The binder covers a surface where two helices of a putative kinase from Archaea lie beside a pair of strands and their connecting loop. The patch is largely hydrophobic, with charged side chains scattered around it.

The target sequence is: MNLLVTGTPGVGKTKVAKELSKILGLTWINEKDFALKNKIGSFNEDNELEIPVDQLEKKANSFLKNKKNIIFEGHVFCETKLKVDLVIVLKVSPEELESRLLSRNYSLVKVMDNVFCEGIDYCLKHAKKKFSKKKIIVINSDNDYRITVANCLVEIENKGCLEVKKGKKGLQMVLKPVFK

The starting binder is a nanobody: QVQLVESGGGSVQAGGSLRLSCAASGQTSSINQVGWFRQAPGKEREGVAALYVSVQYAYYADSVKGRFTVSLDNAKNTVYLQMNSLKPEDTALYYCAAQTKDGGFTISEDDYDYWGQGTQVTVSA

Modelled complex:
């Protein structure tokens, strides 16, 4: 079973995806690192990596063939038909996103662009076009990332995609796909 | 180093409730999971419940799900096991344990570094 964590830059994708990967025993793969490793995209005048959606989709889907326990994380992925079993879209109020991006020393233009994208639900709207409704989990991430991770786990469990199994002398939480 | 002290054990009638406490001290920031284990007379020790501390996510063995609840009081560094609708088969010595190493959601005795001394729970018919 494979996951995607997506959303506007600044919503906390990386911290949430890393913690979920640790909890669920998944291999975390960052979108930018994946694109660079596969020679996808080019740097613009602001030294930001511009990742072509079609190339990212093809390479990531080829990578996912015959693989399990992968969690991809990135904002461009919301525009791809990535072959994953669940998609977690993180949302943050535009006001909170503005505060976070300013504290990260983003330029005012970059802050306003990302706040605008979040205010119009850019990532969520694209995810709804690219992924089946039953695969999508929408989580508010205004609070501490630990609360966000807990809410992710609750919603994964509500979709019937978590089970507790008896492993070697103990209990093991594992992902199971219930959408066929 | 982490030290764990259980309390709250005792005797109750079937259908009753008990709350166990696991007070942690020492390098408590290194704790990733707290697990509850139990050992009934003549049986092997088994995992009952666990809490992944950073996100306060709890998970349970099927035999106790819906009856037992794990919670955390960060201010007191204490994990609780609330046991409701107790049955005679819940009679056991209950241990809390701490995992300080990274790992997935497996509650194996081998993955837990530090152990309490145990508290007895007895449920009479």
């Amino acid at each position: 079973m494979n996951l995607l964590v997506t959303g506007t830059p600044g919503v906390g994708k990386t911290k949430v995806a890393k913690e979920l990967s640790k909890i669920l025993g998944l291999t975390w793969i960052n979108e930018k690192d994946f694109a660079l490793k596969n020679k996808i995209g080019s740097f613009n005048e602001d030294n930001e990596l511009e990742i072509p959606v079609d190339q990212l989709e093809k390479k990531a889907n080829s990578f996912l063939k015959n693989k399990k326990n992968i969690i991809f994380e990135g904002h461009v992925f919301c525009e791809t038909k990535l072959k994953v079993d669940l998609v977690i879209v993180l949302k943050v109020s535009p006001e909170e996103l503005e505060s976070r991006l300013l504290s990260r020393n983003y330029s005012l233009v970059k802050v306003m662009d990302n706040v605008f994208c979040e205010g119009i639900d850019y990532c969520l709207k694209h995810a709804k076009k690219k992924f089946s409704k039953k695969k999508i989990i929408v989580i508010n991430s205004d609070n501490d990332y630990r609360i966000t991770v807990a809410n992710c786990l609750v919603e994964i469990e509500n979709k019937g995609c978590l089970e507790v199994k008896k492993g070697k002398k103990g209990l093991q939480m594992v992902l199971k796909p219930v959408f066929k | 180093q982490v030290q764990l002290v259980e309390s709250g054990g005792g005797s109750v009638q079937a259908g009753g409730s008990l709350r166990l406490s696991c007070a942690a001290s020492g390098q408590t920031s290194s704790i990733n999971q707290v697990g509850w284990f139990r050992q009934a007379p003549g049986k092997e020790r088994e995992g009952v419940a666990a809490l992944y501390v950073s996100v306060q996510y709890a998970y349970y063995a099927d035999s106790v799900k819906g009856r037992f609840t794990v919670s955390l009081d960060n201010a007191k560094n204490t994990v609780y096991l609330q046991m409701n609708s107790l049955k005679p088969e819940d009679t056991a010595l209950y241990y809390c344990a701490a995992q300080t190493k990274d790992g997935g959601f497996t509650i194996s005795e081998d993955d837990y570094d530090y152990w309490g001394q145990g508290t007895q729970v007895t449920v009479s018919a």

Numbering runs sequentially along each chain, without an antibody scheme. Every structure and outcome here is a computed prediction, untested by experiment.

Initially, the binder's CDR2 loop lays Tyr52, Val55, Tyr57 and Tyr59 across this surface, with further contacts from CDR3. Each round edits the baseline, meaning the best design so far.

## Round 1: positions 32, 54 and 57

Do glutamate in place of Asn32, glutamine in place of Ser54 and lysine in place of Tyr57 make a better or worse binder? A worse one, in the prediction.

Binder Ser54 hydrogen-bonds to target Glu19, while Tyr57 rests on target Leu153 and Met173 and hydrogen-bonds to Glu157. Asn32 has no lasting contact. The variant cannot be placed reliably, so losing the aromatic ring is only one possible cause.

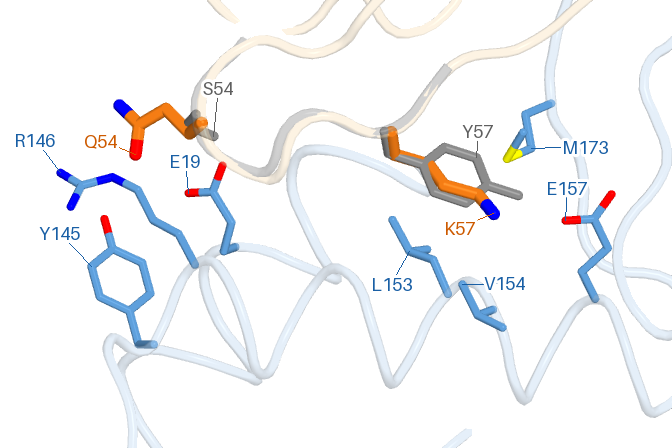
Lys57 and Gln54 are overlaid on the baseline pose near target Glu19, Leu153 and Glu157, with old side chains gray, new ones orange and target residues blue. The close-ups each come from a single predicted structure, whose polar contacts are dashed; the description keeps to bonds found in a majority of the models.

## Round 2: positions 54 and 57

How would leucine in place of Ser54 and arginine in place of Tyr57 change the interaction? They are predicted to weaken it.

No dependable binding arrangement emerges. Leucine cannot reproduce serine's hydrogen bond to target Glu19. Arginine could in principle pair with target Glu157, but probably suits the hydrophobic surface beside it less well than tyrosine.

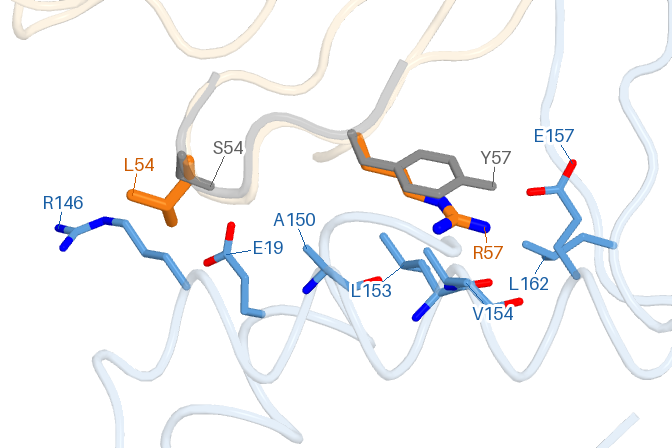
Arg57 and Leu54 are overlaid on the baseline pose near target Glu19, Leu153 and Glu157.

## Round 3: positions 55 and 109

With lysine in place of Val55 and aspartate in place of Glu109, would the complex be more or less stable? Less stable, as modelled.

Binder Val55 nestles against target Ile23, Arg146 and Val149, whereas Glu109 only grazes target Lys169. The variant's placement is uncertain, but a positive charge among hydrophobic groups and beside an arginine is a plausible liability.

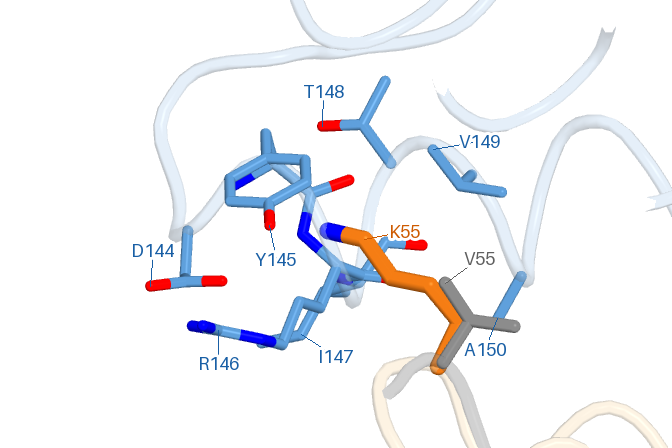
Lys55 is overlaid on the baseline pose near target Arg146 and Val149.

## Round 4: positions 54, 57 and 106

Is binding worse or better with leucine in place of Ser54, aspartate in place of Tyr57 and valine in place of Thr106? Predicted binding is worse.

Binder Thr106 leans on target Gln172, so all three edits alter contacting residues, and no clear pose results. Short, negative aspartate seems poorly suited to covering target Leu153 next to the likewise negative Glu157.

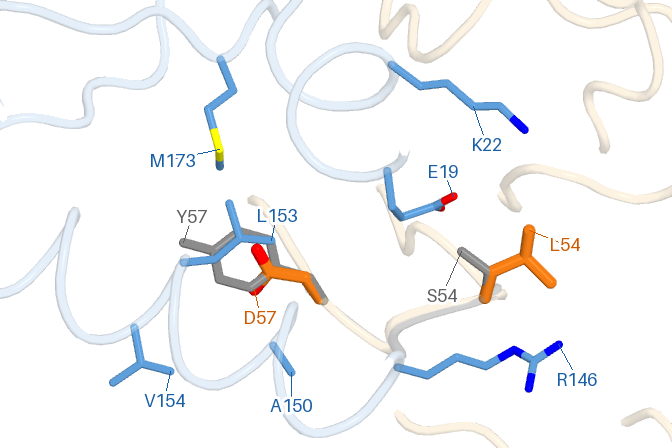
Asp57 and Leu54 are overlaid on the baseline pose near target Glu19, Leu153 and Met173.

## Round 5: positions 32 and 108

Is binding lower or higher with aspartate in place of both Asn32 and Ser108? It is computed to be lower.

Binder Asn32 has no regular partner, and Ser108 just brushes the target loop from Lys168 to Gly170. Those lysines might seem to invite an acid, yet the variant finds no convincing pose. The contacts leave this result unexplained.

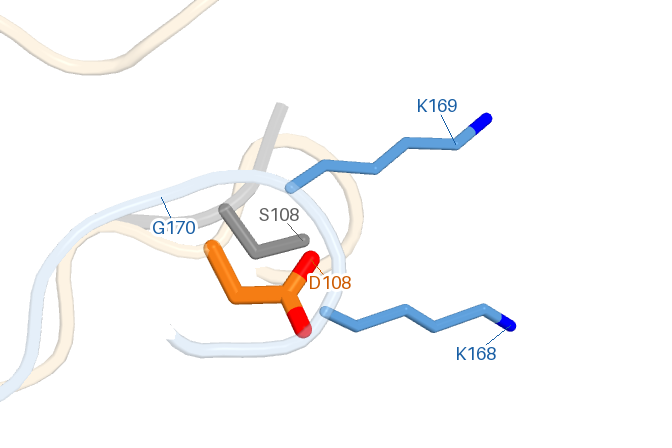
Asp108 is shown with target Lys168, Lys169 and Gly170.

## Round 6: positions 53, 55 and 103

Is a variant with proline in place of Val53, isoleucine in place of Val55 and serine in place of Gly103 a stronger binder than the baseline? Yes, it is predicted to be far stronger, and all three edits carry forward.

Ile55 keeps valine's contacts with target Arg146 and Val149 but leaves Ile23. Neither Pro53 nor Ser103 steadily touches the target. Elsewhere, binder Tyr59 gains a hydrogen bond to the backbone of target Leu171 and contact with Gln172, while binder Ser54 loses its bond to target Glu19. Proline may stiffen CDR2, and isoleucine may fill its niche better, but neither can be credited alone.

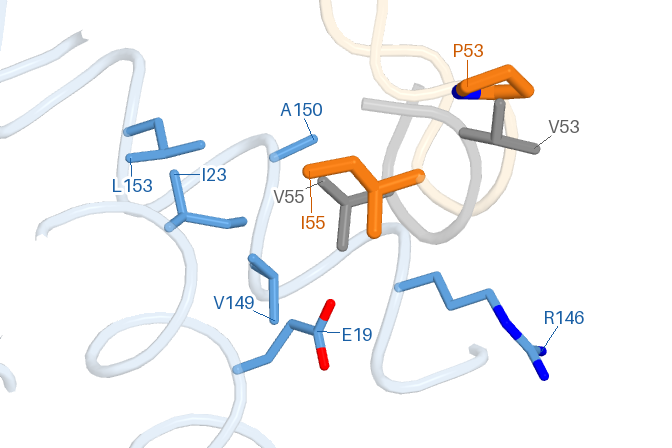
Ile55 and Pro53 are shown with target Ile23, Arg146 and Val149.

## Round 7: positions 59 and 106

Do phenylalanine in place of Tyr59 and glutamine in place of Thr106 give a better or worse binder? A far worse one, by prediction.

Phe59 still covers target Val164, Leu171 and Met173, but loses contact with Gln172 and has no hydroxyl to bond to the Leu171 backbone. Binder position 106 goes from no steady contact to skimming target Gln172. The missing hydrogen bond looks the likelier cause.

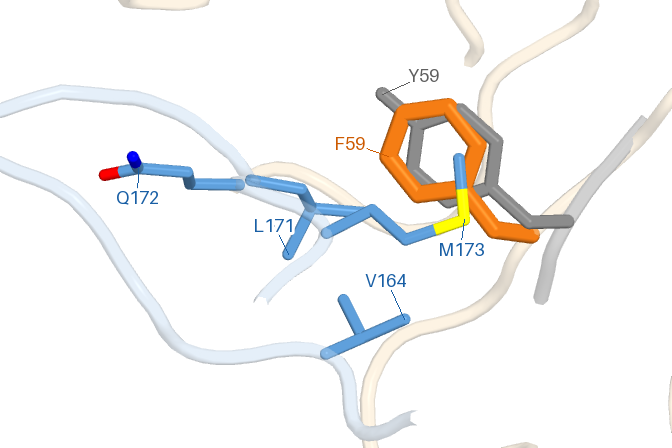
Phe59 is shown with target Val164, Leu171, Gln172 and Met173.

## Round 8: positions 106 and 108

How would tyrosine in place of Thr106 and glutamate in place of Ser108 affect the interaction? They are expected to weaken it greatly.

Neither position holds a contact with the target before or after, so the interface offers no direct explanation. An effect on the shape of CDR3 is possible.

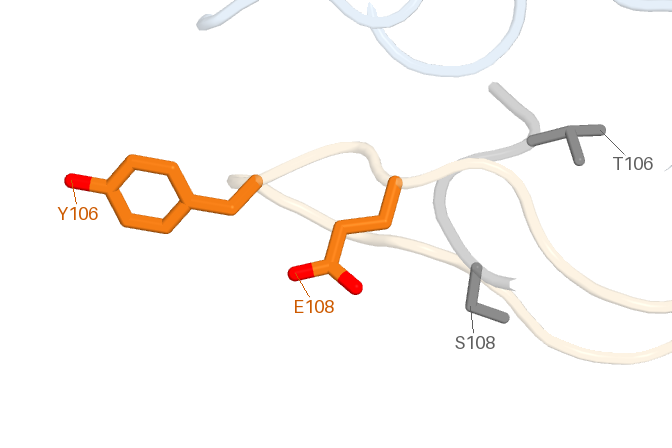
Glu108 and Tyr106 are shown with the baseline overlaid on the new pose and no target residue near enough to draw.

## Round 9: positions 57 and 107

If the binder carried arginine in place of Tyr57 and valine in place of Ile107, would the complex be more or less stable? Much less stable, in the model.

In this baseline, Tyr57 lies on target Ala150, Leu153 and Met173, while binder Ile107 has no persistent contact. The variant has no trustworthy pose. As in round 2, trading the ring for a flexible, charged chain is the natural suspect.

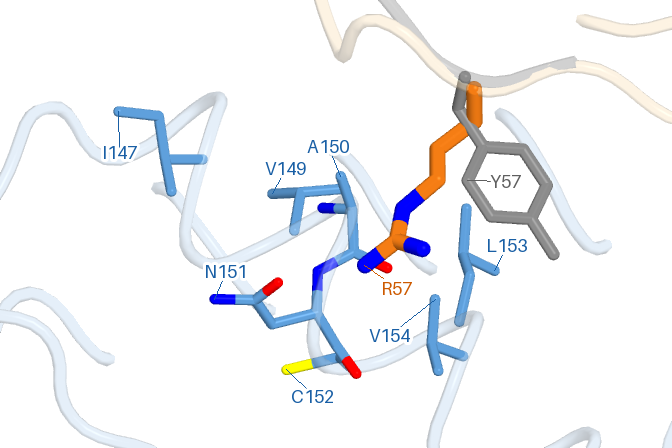
Arg57 is overlaid on the baseline pose near target Ala150 and Leu153.

## Round 10: positions 54, 57 and 104

Is binding worse or better with aspartate in place of Ser54, alanine in place of Tyr57 and serine in place of Gly104? Far worse, as computed.

Binder Ser54 now only grazes target Arg146, and binder Gly104 has no steady partner. The new arrangement is unresolved, but alanine's single methyl group would probably leave bare much of the surface that tyrosine covers.

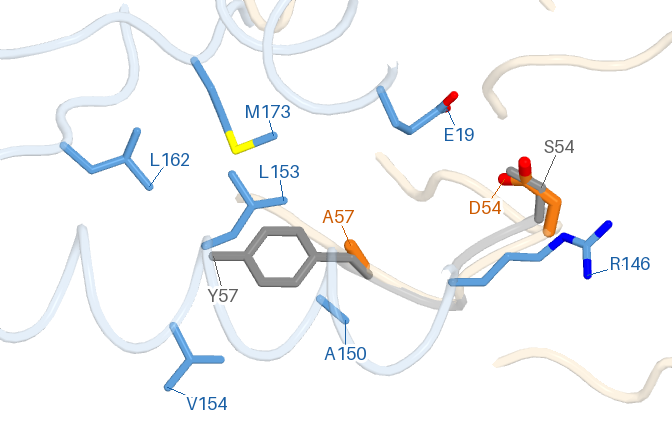
Ala57 and Asp54 are overlaid on the baseline pose near target Arg146, Leu153 and Met173.

## Round 11: positions 57 and 59

Is binding lower or higher with proline in place of Tyr57 and phenylalanine in place of Tyr59? Predicted binding is far lower.

These edits remove both the ring on target Ala150, Leu153 and Met173 and the hydroxyl that bonds to target Leu171. Proline could also distort the binder's backbone, though no reliable pose is available to show it.

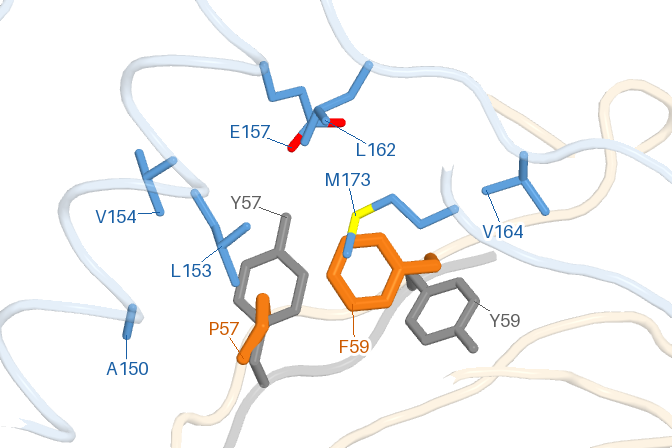
Pro57 and Phe59 are shown with target Leu153, Val164 and Met173.

## Round 12: positions 32 and 108

Does a variant with tyrosine in place of Asn32 and glycine in place of Ser108 bind more strongly than the baseline? Yes, it is modelled as stronger, and both edits join the baseline.

Neither old residue has a steady contact. Tyr32, in CDR1, now hydrogen-bonds to target Glu19 and rests against Lys22, whose long carbon chain suits an aromatic ring. Gly108 lightly meets target Gly25 and Gln172, and its neighbour Ile107 settles onto Gly25. Tyrosine's reach and glycine's flexibility may both contribute.

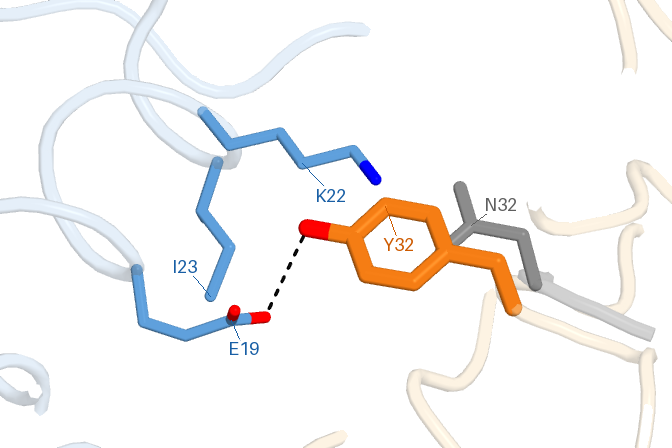
Tyr32 is shown with target Glu19, Lys22 and Ile23.

## Round 13: positions 107 and 109

Do leucine in place of Ile107 and proline in place of Glu109 make the binder better or worse? Much worse, the prediction says.

Binder Ile107 sits against target Gly25, and Glu109 makes glancing contact with target Gln172. The variant cannot be positioned with confidence. Different branching at 107 or a constrained backbone at 109 might unsettle CDR3.

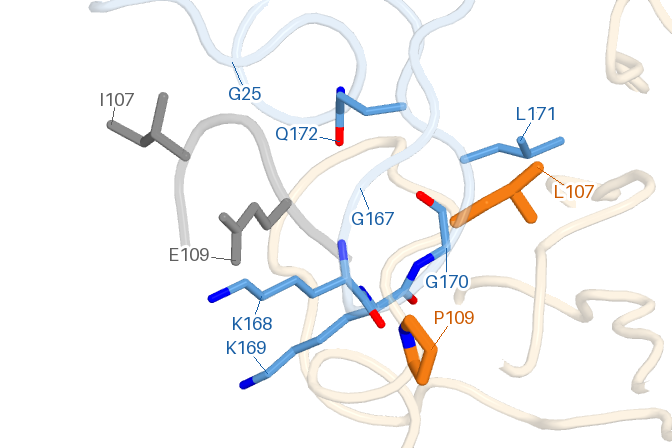
Leu107 and Pro109 are overlaid on the baseline pose near target Gly25 and Gln172.

## Round 14: positions 52 and 59

What would isoleucine in place of Tyr52 and phenylalanine in place of Tyr59 do to the interaction? They are predicted to weaken it sharply.

Tyr52 touches target Ile23 and Met173, but Ile52 reaches only Ile23. Phe59 keeps tyrosine's packing yet loses the bond to target Leu171, and binder Tyr32 loses its bond to target Glu19. The hydroxyl at 59 is implicated again, though it is never removed on its own.

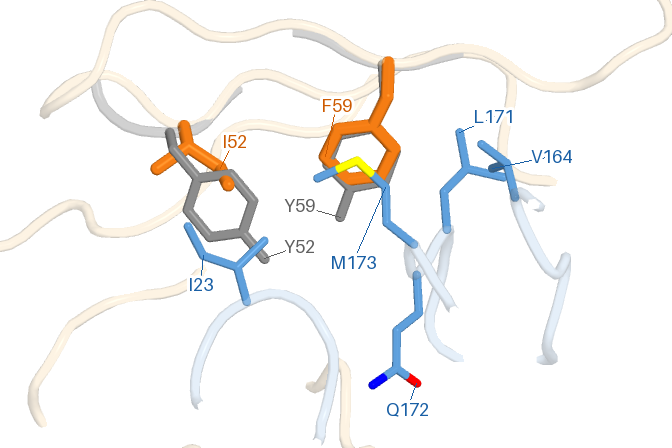
Ile52 and Phe59 are shown with target Ile23, Leu171 and Met173.

## Round 15: positions 32, 54 and 105

With glycine in place of both Tyr32 and Ser54, and aspartate in place of Phe105, would the complex be more or less stable? Far less stable, as modelled.

Gly32 gives up tyrosine's contacts with target Glu19 and Lys22. Asp105 scarcely reaches that lysine, which Phe105 presses against, while position 54 grazes target Arg146 either way. An opposite charge apparently cannot make up for two lost rings around the lysine.

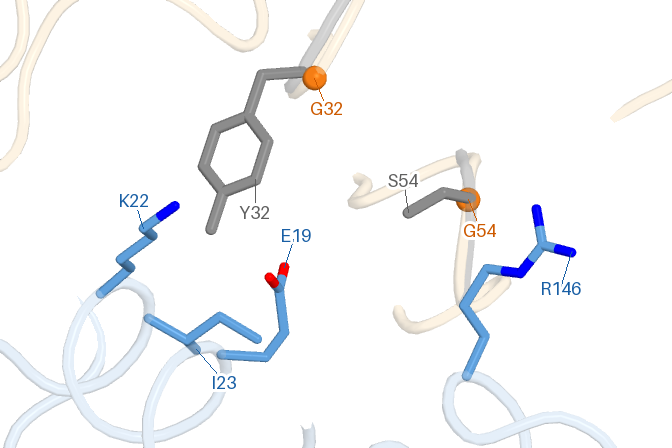
Gly32 and Gly54 are shown with target Glu19, Lys22 and Arg146.

## Round 16: positions 32, 55 and 108

Is binding worse or better with asparagine in place of Tyr32, valine in place of Ile55 and aspartate in place of Gly108? It is expected to be far worse.

Two edits restore starting residues, removing the ring by target Glu19 and Lys22 and trimming the side chain against Arg146 and Val149. The third puts a charge where glycine skims target Gly25 and Gln172. With no settled pose, any of them could be responsible.

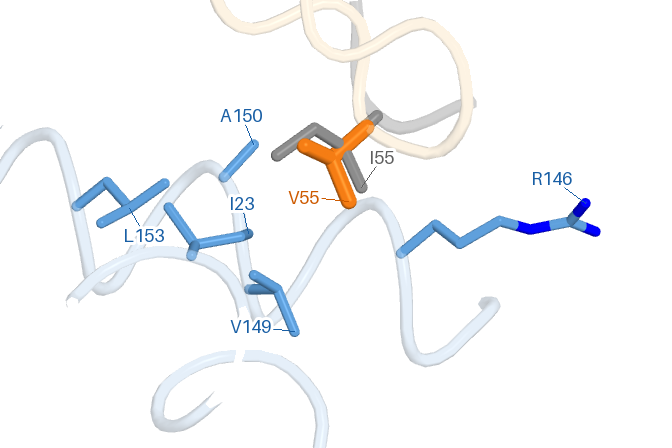
Val55 is shown with target Ile23, Arg146 and Val149.

## Round 17: positions 54, 57 and 107

Is binding lower or higher with glycine in place of Ser54, leucine in place of Tyr57 and phenylalanine in place of Ile107? Computed binding is much lower.

Here Tyr57 covers target Ala150, Leu153 and Met173 and hydrogen-bonds to Glu157. Leucine is hydrophobic but lacks both ring and hydroxyl. Binder Ser54 has little contact to lose, while Phe107 might crowd target Gly25. The variant's pose is too uncertain to separate these effects.

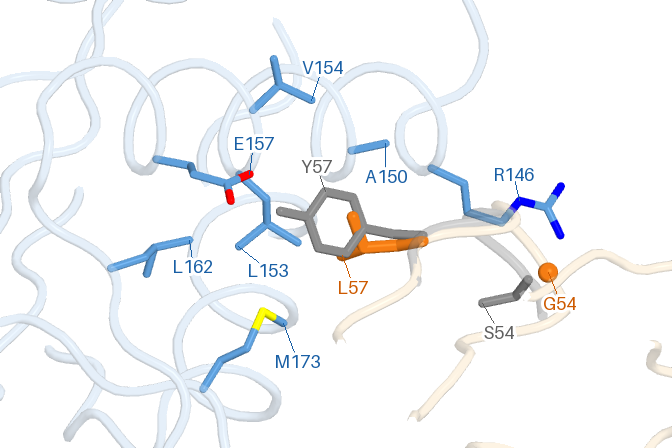
Leu57 and Gly54 are overlaid on the baseline pose near target Arg146, Leu153 and Glu157.

## What this target wants

The best design overall comes from round 12: QVQLVESGGGSVQAGGSLRLSCAASGQTSSIYQVGWFRQAPGKEREGVAALYPSIQYAYYADSVKGRFTVSLDNAKNTVYLQMNSLKPEDTALYYCAAQTKDSGFTIGEDDYDYWGQGTQVTVSA

It differs from the start by Tyr32, Pro53, Ile55, Ser103 and Gly108. It is predicted to bind far better, with moderate confidence in the modelled interface.

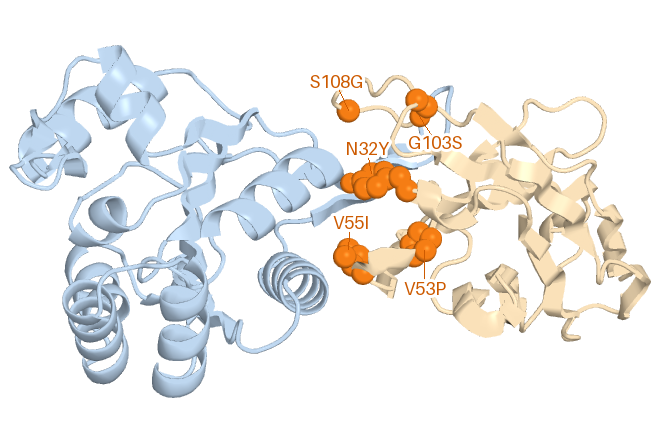
The final complex is shown with the target pale blue, the binder pale orange and side chains that differ from the start as orange spheres.

The predictions favor a core of CDR2 tyrosines around target Met173. Tyr52 also meets target Ile23, Tyr57 covers target Ala150 and Leu153 while bonding to Glu157, and Tyr59 lies on the target's strands while bonding to the Leu171 backbone. Beside them, position 55 suits a branched hydrophobic residue such as isoleucine.

Around that core, they favor binder rings at 32 and 105 against target Lys22, with a hydroxyl at 32 for target Glu19, and isoleucine at 107 followed by glycine. Salt bridges complete the modelled interface, linking binder Glu46, Lys65 and Asp111 to target Lys166, Glu157 and Lys169 respectively, though no round tests them.

The predictions argue against replacing the binder's Tyr57, removing the hydroxyl at 59, or putting lysine at 55 or an acid at 108. Each of these comes bundled with other edits, so the individual lessons remain inferences. Together they favor side chains that cover the target's hydrophobic surface while reaching a nearby hydrogen-bond partner.